# Fitting a minibinder to a Fic/DOC family protein

A tyrosine, offering both an aromatic face and a hydroxyl group, sits on a helix of our target, a Fic/DOC family protein from Tindallia californiensis. Around it lie greasy helical side chains and exposed loops. All structures and binding effects here are computed estimates that no experiment has tested.

Target sequence: MGDILDPKIEENTNHHVTDVVNYIKGSQCATKRLRELPICNRLMKETHAILLKDVRGEEKNPGEFRRSQNWIGPSGSTLNTALYIPPNVEDMEEAMAGLEKFINEEDNLDSLIKIALIHYQFETIHPFLDGNGKIGRLLNNLFLMETGILRIDVKKNQRRVGSFLQCSIKCGK

Starting binder: MKLFLPRKRTPTMVVIDDPDEFTRQVKRVVRERNSDEDDLVGIADVAIRVLLRQAGLPVDDDDD

Predicted complex (target, then binder):
């Protein structure tokens, strides 16, 4: 909360502007791509390449699933000190294939519940070296748009979408 | 319908046999917790707990 008013934030505006521009472009490209592809691993990889363009080094493998073990934890964490260790590469590939199948299966699940499960699965599988949070939030928005949930509860969902964008700017460093 | 649940030891696959009943259970618990019904994080937490109970697997944050 107090960090939002930090004067140093103004000096870092160029990094935040690039992140916002890439997120908007990634969202626009993904939305357009849905005319040709379902929500699938290919769409995620294409969108990831756009999101990481010019803000990440080549070592973060834009547009590709990770080929090495990653971990989640505070800055400076190692594999031995991490809060959470995602699946190894082989299990991650299998899990993403299963997630892709789950996403595209016809079912009678409530749409919000299905979206929540997909988001949970994606973030726990954590298939990219970087940018998992941005892709996860973008997927939520794509699903909300595709299912029509935004039409039913527009004010509430608009606030949540706006919160995701604000959180992405502040949290996505 | 199968979901991957990454556990520390081995991945666990669970199946949703009755989507309508599952949906009703999740919504009931969300309301009982006074959670916002559009809170995706909260909904996911409840849904995973319901799945774990149905599969006979431990539910975290429970001391009993």
């Amino acid at each position: 909360m107090g960090d939002i008013l930090d004067p140093k934030i103004e000096e870092n505006t160029n990094h935040h502007v690039t992140d916002v521009v890439n997120y908007i472009k990634g969202s626009q490209c993904a939305t357009k791509r849905l005319r040709e592809l379902p929500i699938c691993n290919r769409l995620m990889k294409e969108t990831h390449a756009i999101l990481l363009k010019d803000v990440r080094g080549e070592e973060k493998n834009p547009g590709e699933f990770r080929r090495s073990q990653n971990w989640i934890g505070p800055s400076g964490s190692t594999l031995n000190t991490a809060l959470y260790i995602p699946p190894n590469v082989e299990d991650m590939e299998e899990a993403m294939a299963g997630l892709e199948k789950f996403i595209n299966e016809e079912d009678n699940l409530d749409s919000l519940i299905k979206i929540a499960l997909i988001h949970y699965q994606f973030e726990t599988i954590h298939p990219f070296l970087d940018g998992n949070g941005k892709i996860g939030r973008l997927l939520n928005n794509l699903f909300l748009m595709e299912t029509g949930i935004l039409r039913i509860d527009v004010k509430k969902n608009q606030r949540r979408v706006g919160s995701f964008l604000q959180c992405s700017i502040k949290c996505g460093k | 319908m199968k979901l991957f649940l990454p556990r520390k030891r081995t991945p666990t696959m669970v199946v949703i046999d009755d989507p309508d009943e599952f949906t009703r259970q999740v919504k009931r618990v969300v309301r009982e917790r006074n959670s916002d019904e559009d809170d995706l994080v909260g909904i996911a937490d409840v849904a995973i707990r319901v799945l774990l109970r149905q599969a006979g697997l431990p539910v975290d944050d429970d001391d009993d």

The binder has 64 residues, so higher numbers always belong to the target, including that tyrosine, Tyr120. Each round makes substitutions in the baseline, the best design so far.

## Round 1: Positions 40 and 47

Changing leucine 40 to arginine and alanine 47 to lysine is predicted to weaken binding. In the binder's second helix, Leu40 rests on the target's Ile115, Ala116 and Asn140, and Ala47 on Leu117. The variant has no reliable placement, plausibly because long, charged side chains suit this mostly nonpolar surface poorly. The baseline stays.

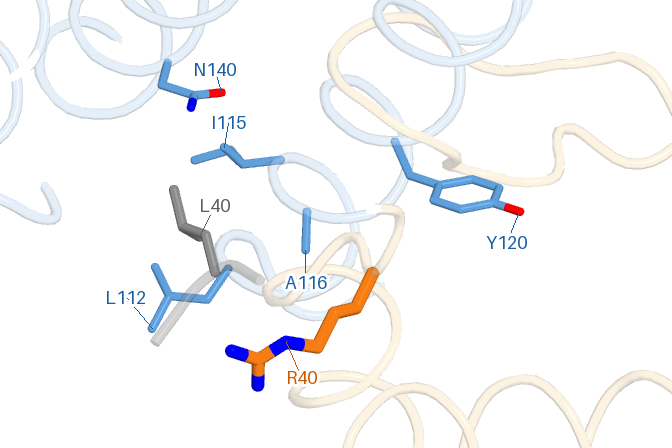
Leucine 40 to arginine, overlaid on the earlier pose near Ile115, Ala116 and Asn140, with the old side chain gray, the new orange and target residues blue. Throughout, dashed lines are the polar contacts of just the one model drawn; the text goes by what most predictions agree on, which may be fewer bonds.

## Round 2: Positions 15 and 23

Valine 15 to serine with threonine 23 to asparagine gives a predicted gain, and both are kept. Position 15, on the second strand, makes no lasting contact either way. On the first helix, Asn23 retains threonine's contacts with Asp110 and Ile113, adds Leu109, and hydrogen-bonds to the backbone of Asn108 and Asp110. Its amide is the likelier contributor, though it is not tested alone.

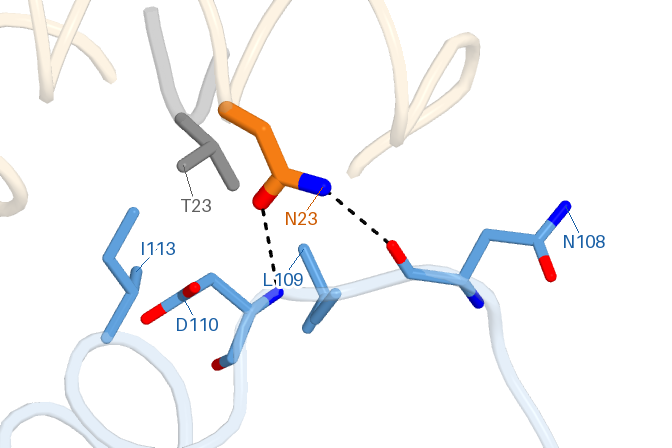
Threonine 23 to asparagine beside Asn108, Leu109, Asp110 and Ile113.

## Round 3: Position 6

With proline 6 to lysine, the design is predicted to bind more tightly and becomes the baseline. This first-strand position keeps Thr124, adds Tyr84 and forms a backbone hydrogen bond to Tyr120, perhaps because lysine has the backbone NH that proline lacks. The binder shifts, and its Arg9 now bonds to the target backbone at Leu79, Ala82 and Ile85, while a few contacts elsewhere lapse.

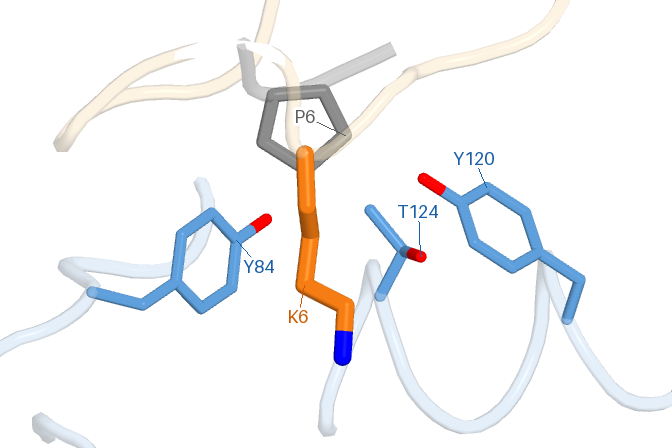
Proline 6 to lysine near Tyr84, Tyr120 and Thr124, with the old binder overlaid on the new pose.

## Round 4: Position 48

Isoleucine 48 to alanine produces a large predicted loss and is discarded. Ile48, on the second helix, lies against Tyr120; with alanine, the model cannot place the binder confidently. A methyl group is probably too small to cover the ring.

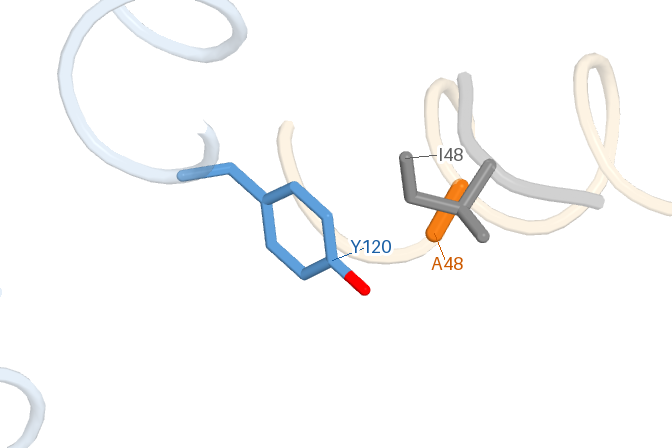
Isoleucine 48 to alanine beside Tyr120, overlaid on the earlier pose.

## Round 5: Position 43

Isoleucine 43 to leucine makes binding more likely, by the model, and is carried forward. Both isomers reach Leu112, Ile113 and Ala116 from the second helix, and the binder's Leu3 regains Leu117. Leucine may fit better or favor the helix, since it branches farther from the backbone.

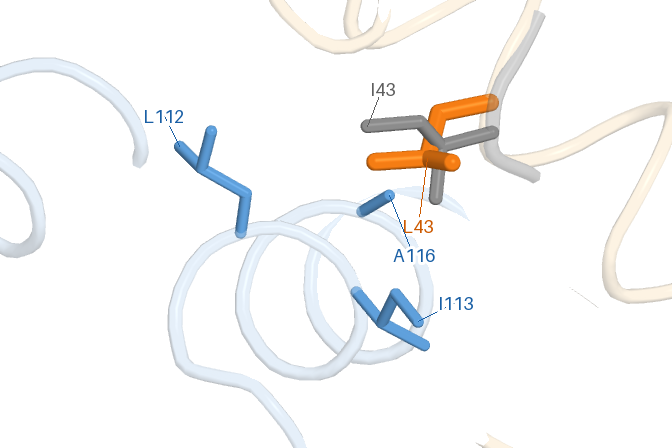
Isoleucine 43 to leucine against Leu112, Ile113 and Ala116.

## Round 6: Position 48

The same swap here, isoleucine 48 to leucine, is predicted to bind more weakly, so isoleucine remains. Both touch Tyr120, and the contacts do not explain the difference. Helix preference alone would favor leucine, which suggests that local shape matters.

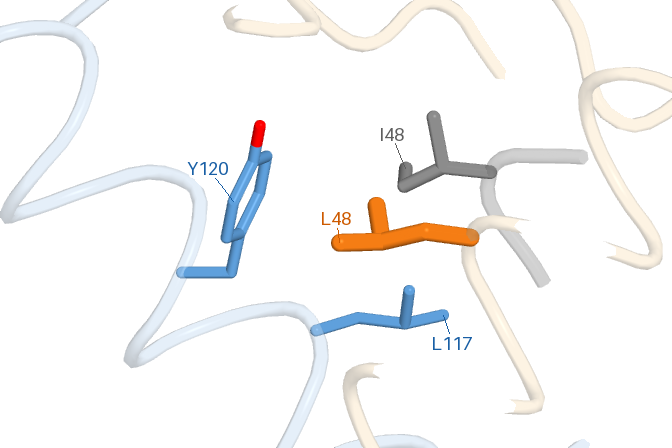
Isoleucine 48 to leucine near Leu117 and Tyr120.

## Round 7: Positions 8 and 43

Lysine 8 to tyrosine with leucine 43 to isoleucine brings a predicted loss, and neither is kept. Loop position 8 only grazes Tyr84 in both forms. Position 43 keeps its partners, while the binder's Lys6 loses packing against Tyr120. Undoing round 5 may be responsible, but the tyrosine could contribute.

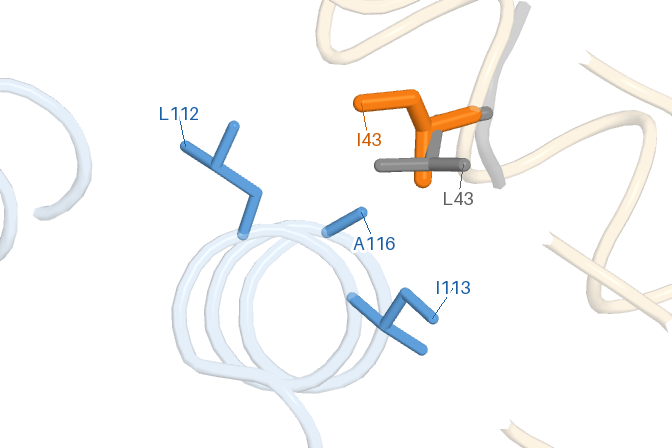
Leucine 43 to isoleucine against Leu112, Ile113 and Ala116.

## Round 8: Positions 3 and 5

After leucine 3 to methionine and leucine 5 to serine, the model finds binding less likely, and the baseline stands. Met3 keeps Gln121 but loses Leu117, while position 5 stays marginal. Despite new contacts nearby, Lys6 leaves Thr124 and Arg9 loses its bonds to Ala82 and Ile85, suggesting that the first strand sits differently.

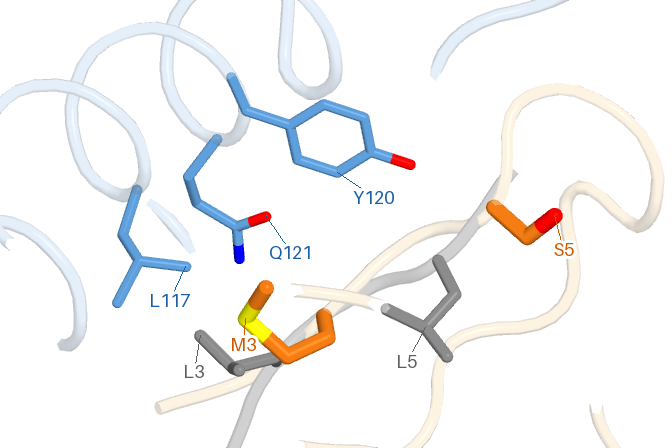
Leucine 3 to methionine and leucine 5 to serine near Leu117, Tyr120 and Gln121.

## Round 9: Positions 4 and 40

Phenylalanine 4 to leucine plus leucine 40 to isoleucine is predicted to tighten binding, and both enter the baseline. Leu4 gives up the ring's packing on Pro87 and Ala95 but keeps the backbone hydrogen bond to Gln121. Ile40 adds His119 to Ile115, Ala116 and Asn140. That broader fit may help, although the two effects cannot be separated.

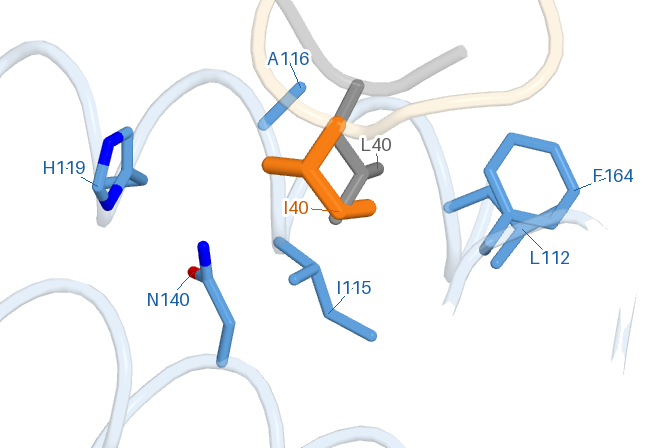
Leucine 40 to isoleucine among Ile115, Ala116, His119 and Asn140.

## Round 10: Positions 38 and 47

Aspartate 38 to tyrosine with alanine 47 to aspartate makes binding far less likely, by the model, and is dropped. Loop residue Asp38 only brushes Ser163, as Ala47 does Leu117, yet the variant finds no dependable pose. A carboxylate beside leucine could be costly, as it must shed water without gaining a polar partner.

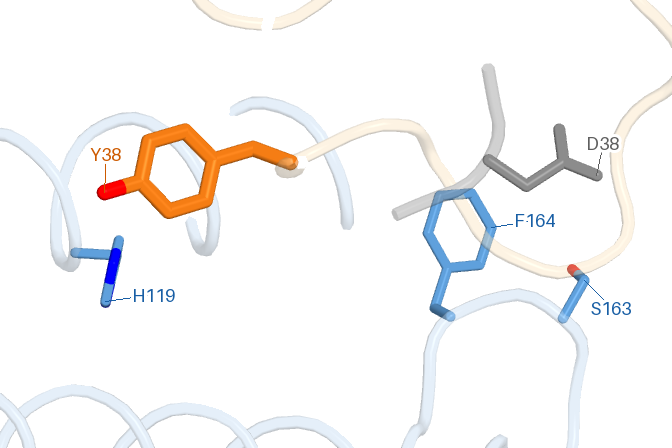
Aspartate 38 to tyrosine near His119, Ser163 and Phe164, overlaid on the earlier pose.

## Round 11: Positions 6 and 23

Lysine 6 to arginine and asparagine 23 to valine together give a large predicted loss and are set aside. Arg6 keeps Tyr84 and Thr124 but loses Tyr120, and Val23 has no amide for bonding to the Asn108 and Asp110 backbone. The binder shifts, with its Pro19 and Phe22 leaving Leu109. Either substitution could drive this.

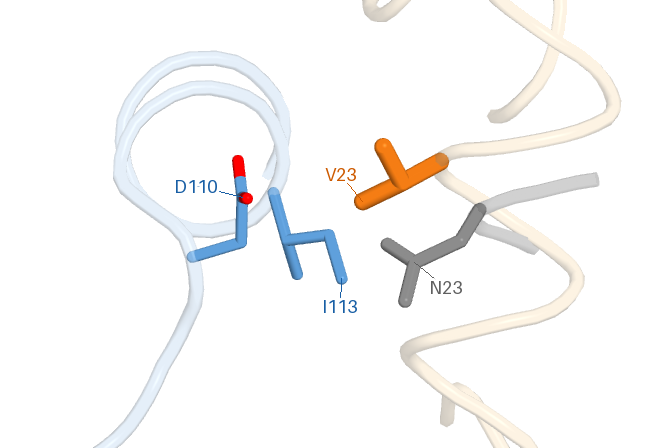
Asparagine 23 to valine near Asp110 and Ile113, with the old binder overlaid on the new pose.

## Round 12: Positions 20 and 22

With aspartate 20 to alanine and phenylalanine 22 to alanine, the design is predicted to bind much more weakly, leaving the baseline unchanged. Neither alanine on the first helix holds a contact. Asp20 only skims Asn108, whereas Phe22 spans Leu109, Ile113 and Leu117, so losing the ring is the more plausible cause.

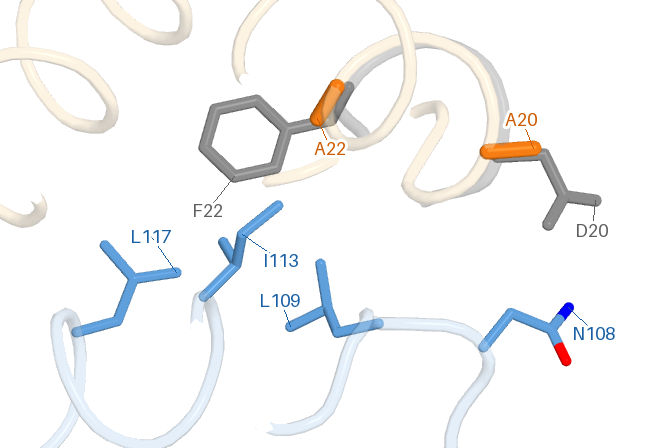
Aspartate 20 to alanine and phenylalanine 22 to alanine near Asn108, Leu109, Ile113 and Leu117.

## Round 13: Position 4

Leucine 4 to arginine yields a predicted loss and is not retained. Arg4 keeps the Gln121 bond and adds Pro87 and Thr124, but the binder's Arg9 loses its bonds to Leu79, Ala82 and Ile85. A local addition apparently costs more elsewhere.

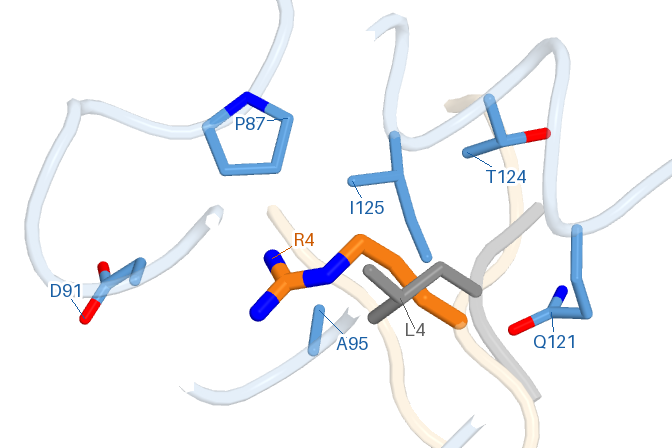
Leucine 4 to arginine near Pro87, Gln121 and Thr124.

## Round 14: Position 9

For arginine 9 to tyrosine, predicted binding is far weaker, so arginine stays. From its loop, Arg9 hydrogen-bonds to the backbone of Leu79, Asn80 and Ala82 and pairs main chains with Ile85. Tyr9 holds no stable contact, and the binder moves. A lone hydroxyl presumably cannot replace arginine's fan of hydrogen-bond donors.

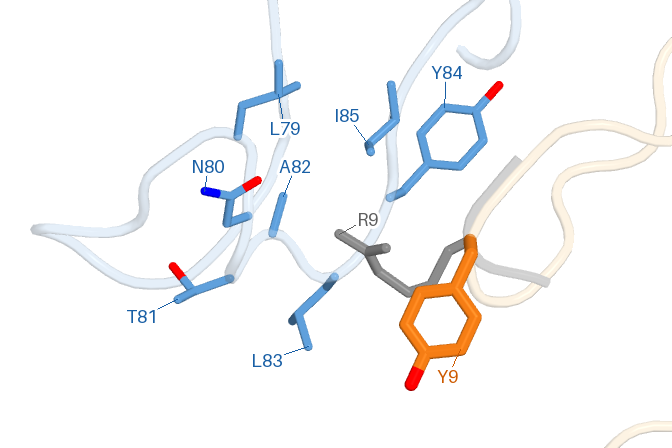
Arginine 9 to tyrosine beside Leu79, Asn80, Ala82 and Ile85.

## Round 15: Positions 38 and 41

Aspartate 38 to tyrosine, now with valine 41 to glutamate, is a predicted gain, and both are adopted. Tyr38 makes no lasting contact, and second-helix position 41 just grazes His119 before and after, so the contacts leave this unexplained. Tolerance of Tyr38 does point toward Asp47 as the trouble in round 10.

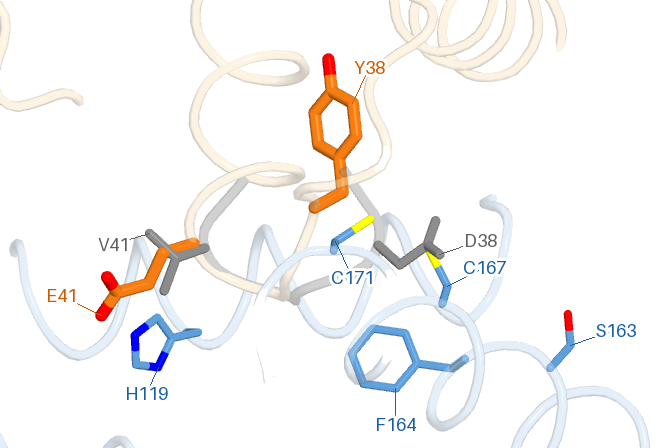
Aspartate 38 to tyrosine and valine 41 to glutamate near His119, Ser163 and Phe164.

## Round 16: Positions 11 and 40

Proline 11 to methionine with isoleucine 40 to tyrosine is less likely to bind, by the model, and is rejected. On the second strand, Met11 adds Pro86 to Tyr84 and Pro87. Tyr40 keeps His119 and Asn140 but trades Ile115 and Ala116 for Val161. Its ring may be too bulky, though methionine may share responsibility.

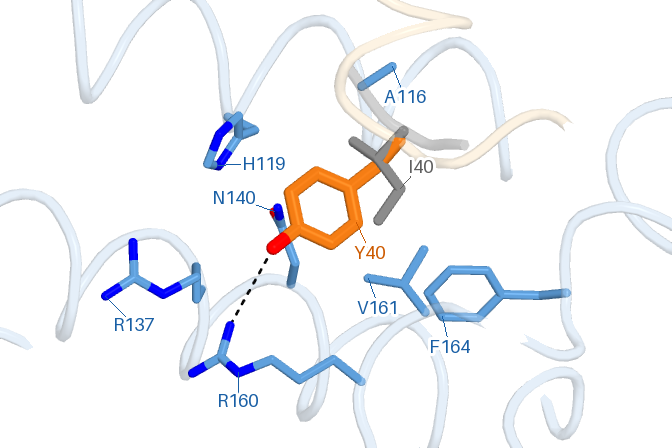
Isoleucine 40 to tyrosine near Ala116, His119, Asn140 and Val161.

## Round 17: Positions 5 and 10

Leucine 5 to valine and threonine 10 to arginine give a design predicted to bind more tightly, which becomes the baseline. Position 5 remains peripheral, while second-strand Arg10 packs against Ile85, which threonine scarcely reaches. The binder's Arg9 gains Leu83 and its Pro11 gains Pro86, although Lys6 loses packing on Tyr120. Closer seating on this target loop may explain the pair's benefit.

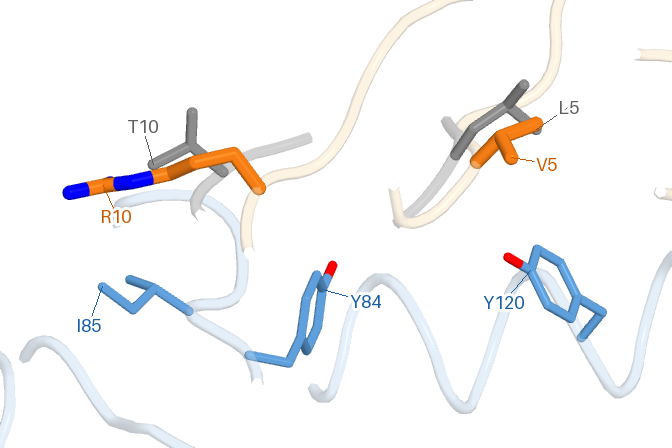
Leucine 5 to valine and threonine 10 to arginine near Tyr84, Ile85 and Tyr120.

## Round 18: Position 6

Returning lysine 6 to proline weakens predicted binding, so lysine remains. Proline touches Tyr84, Tyr120 and Thr124 but lacks the backbone bond to Tyr120, and the binder's Pro11 loses Pro86. This supports the backbone explanation from round 3.

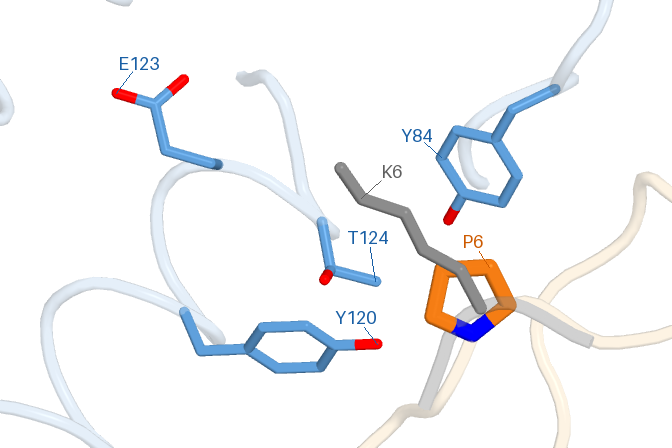
Lysine 6 to proline near Tyr84, Tyr120 and Thr124.

## Round 19: Positions 6 and 41

Lysine 6 to asparagine with glutamate 41 to aspartate leaves predicted binding about the same, and the baseline is retained. Asn6 loses Thr124 but keeps Tyr84 and the Tyr120 backbone bond. Asp41 hydrogen-bonds to His119, as Glu41 now does in the baseline. Arg9 loses its bonds to Leu79 and Asn80 without evident cost. Lysine's charge appears dispensable, at least in this combination.

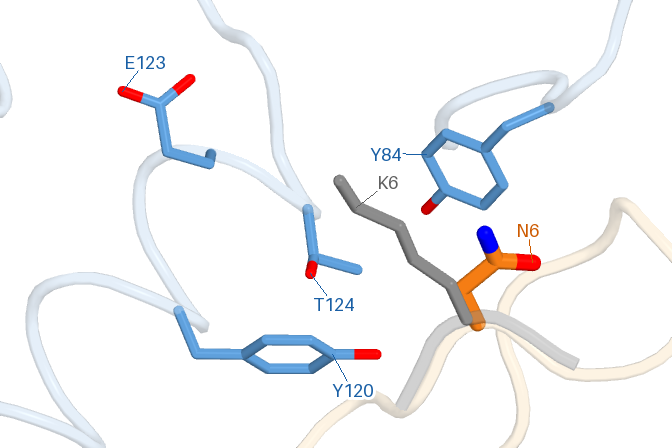
Lysine 6 to asparagine near Tyr84, Tyr120 and Thr124.

## What this target wants

The best design comes from round 17. It has a confidently modelled interface and is predicted to bind far more tightly than the starting binder.

Final binder: MKLLVKRKRRPTMVSIDDPDEFNRQVKRVVRERNSDEYDIEGLADVAIRVLLRQAGLPVDDDDD

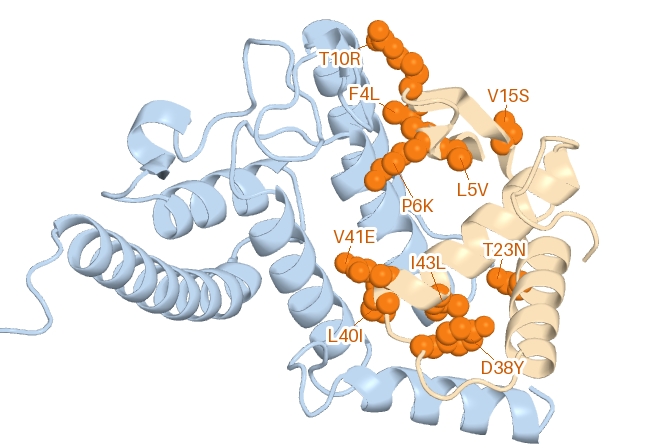
The final complex, with the target pale blue, the binder pale orange and side chains that differ from the start as orange spheres.

The predictions favor well-fitted nonpolar side chains along the target's helix from Leu112 to Tyr120. On the binder, that means Phe22 over Leu109, Ile113 and Leu117, Leu43 against Leu112 and Ala116, and Ile48 on Tyr120, with Leu3 and Ile40 extending the coverage. Even isomers differ here.

Around this core, they favor hydrogen bonds involving backbone: Arg9 to the stretch from Leu79 to Ile85, Asn23 to Asn108 and Asp110, and the main chain of positions 4 and 6 to Gln121 and Tyr120. Arg10 on Ile85, an acid at 41 near His119 and the Lys27 salt bridge to Asp110 accompany these, though none is tested alone.

The models argue against proline at 6, arginine at 4, tyrosine at 9 and alanine or leucine at 48. From paired substitutions, they also caution against charge at 40 or 47, a bulky ring at 40, and removing the ring at 22 or the amide at 23.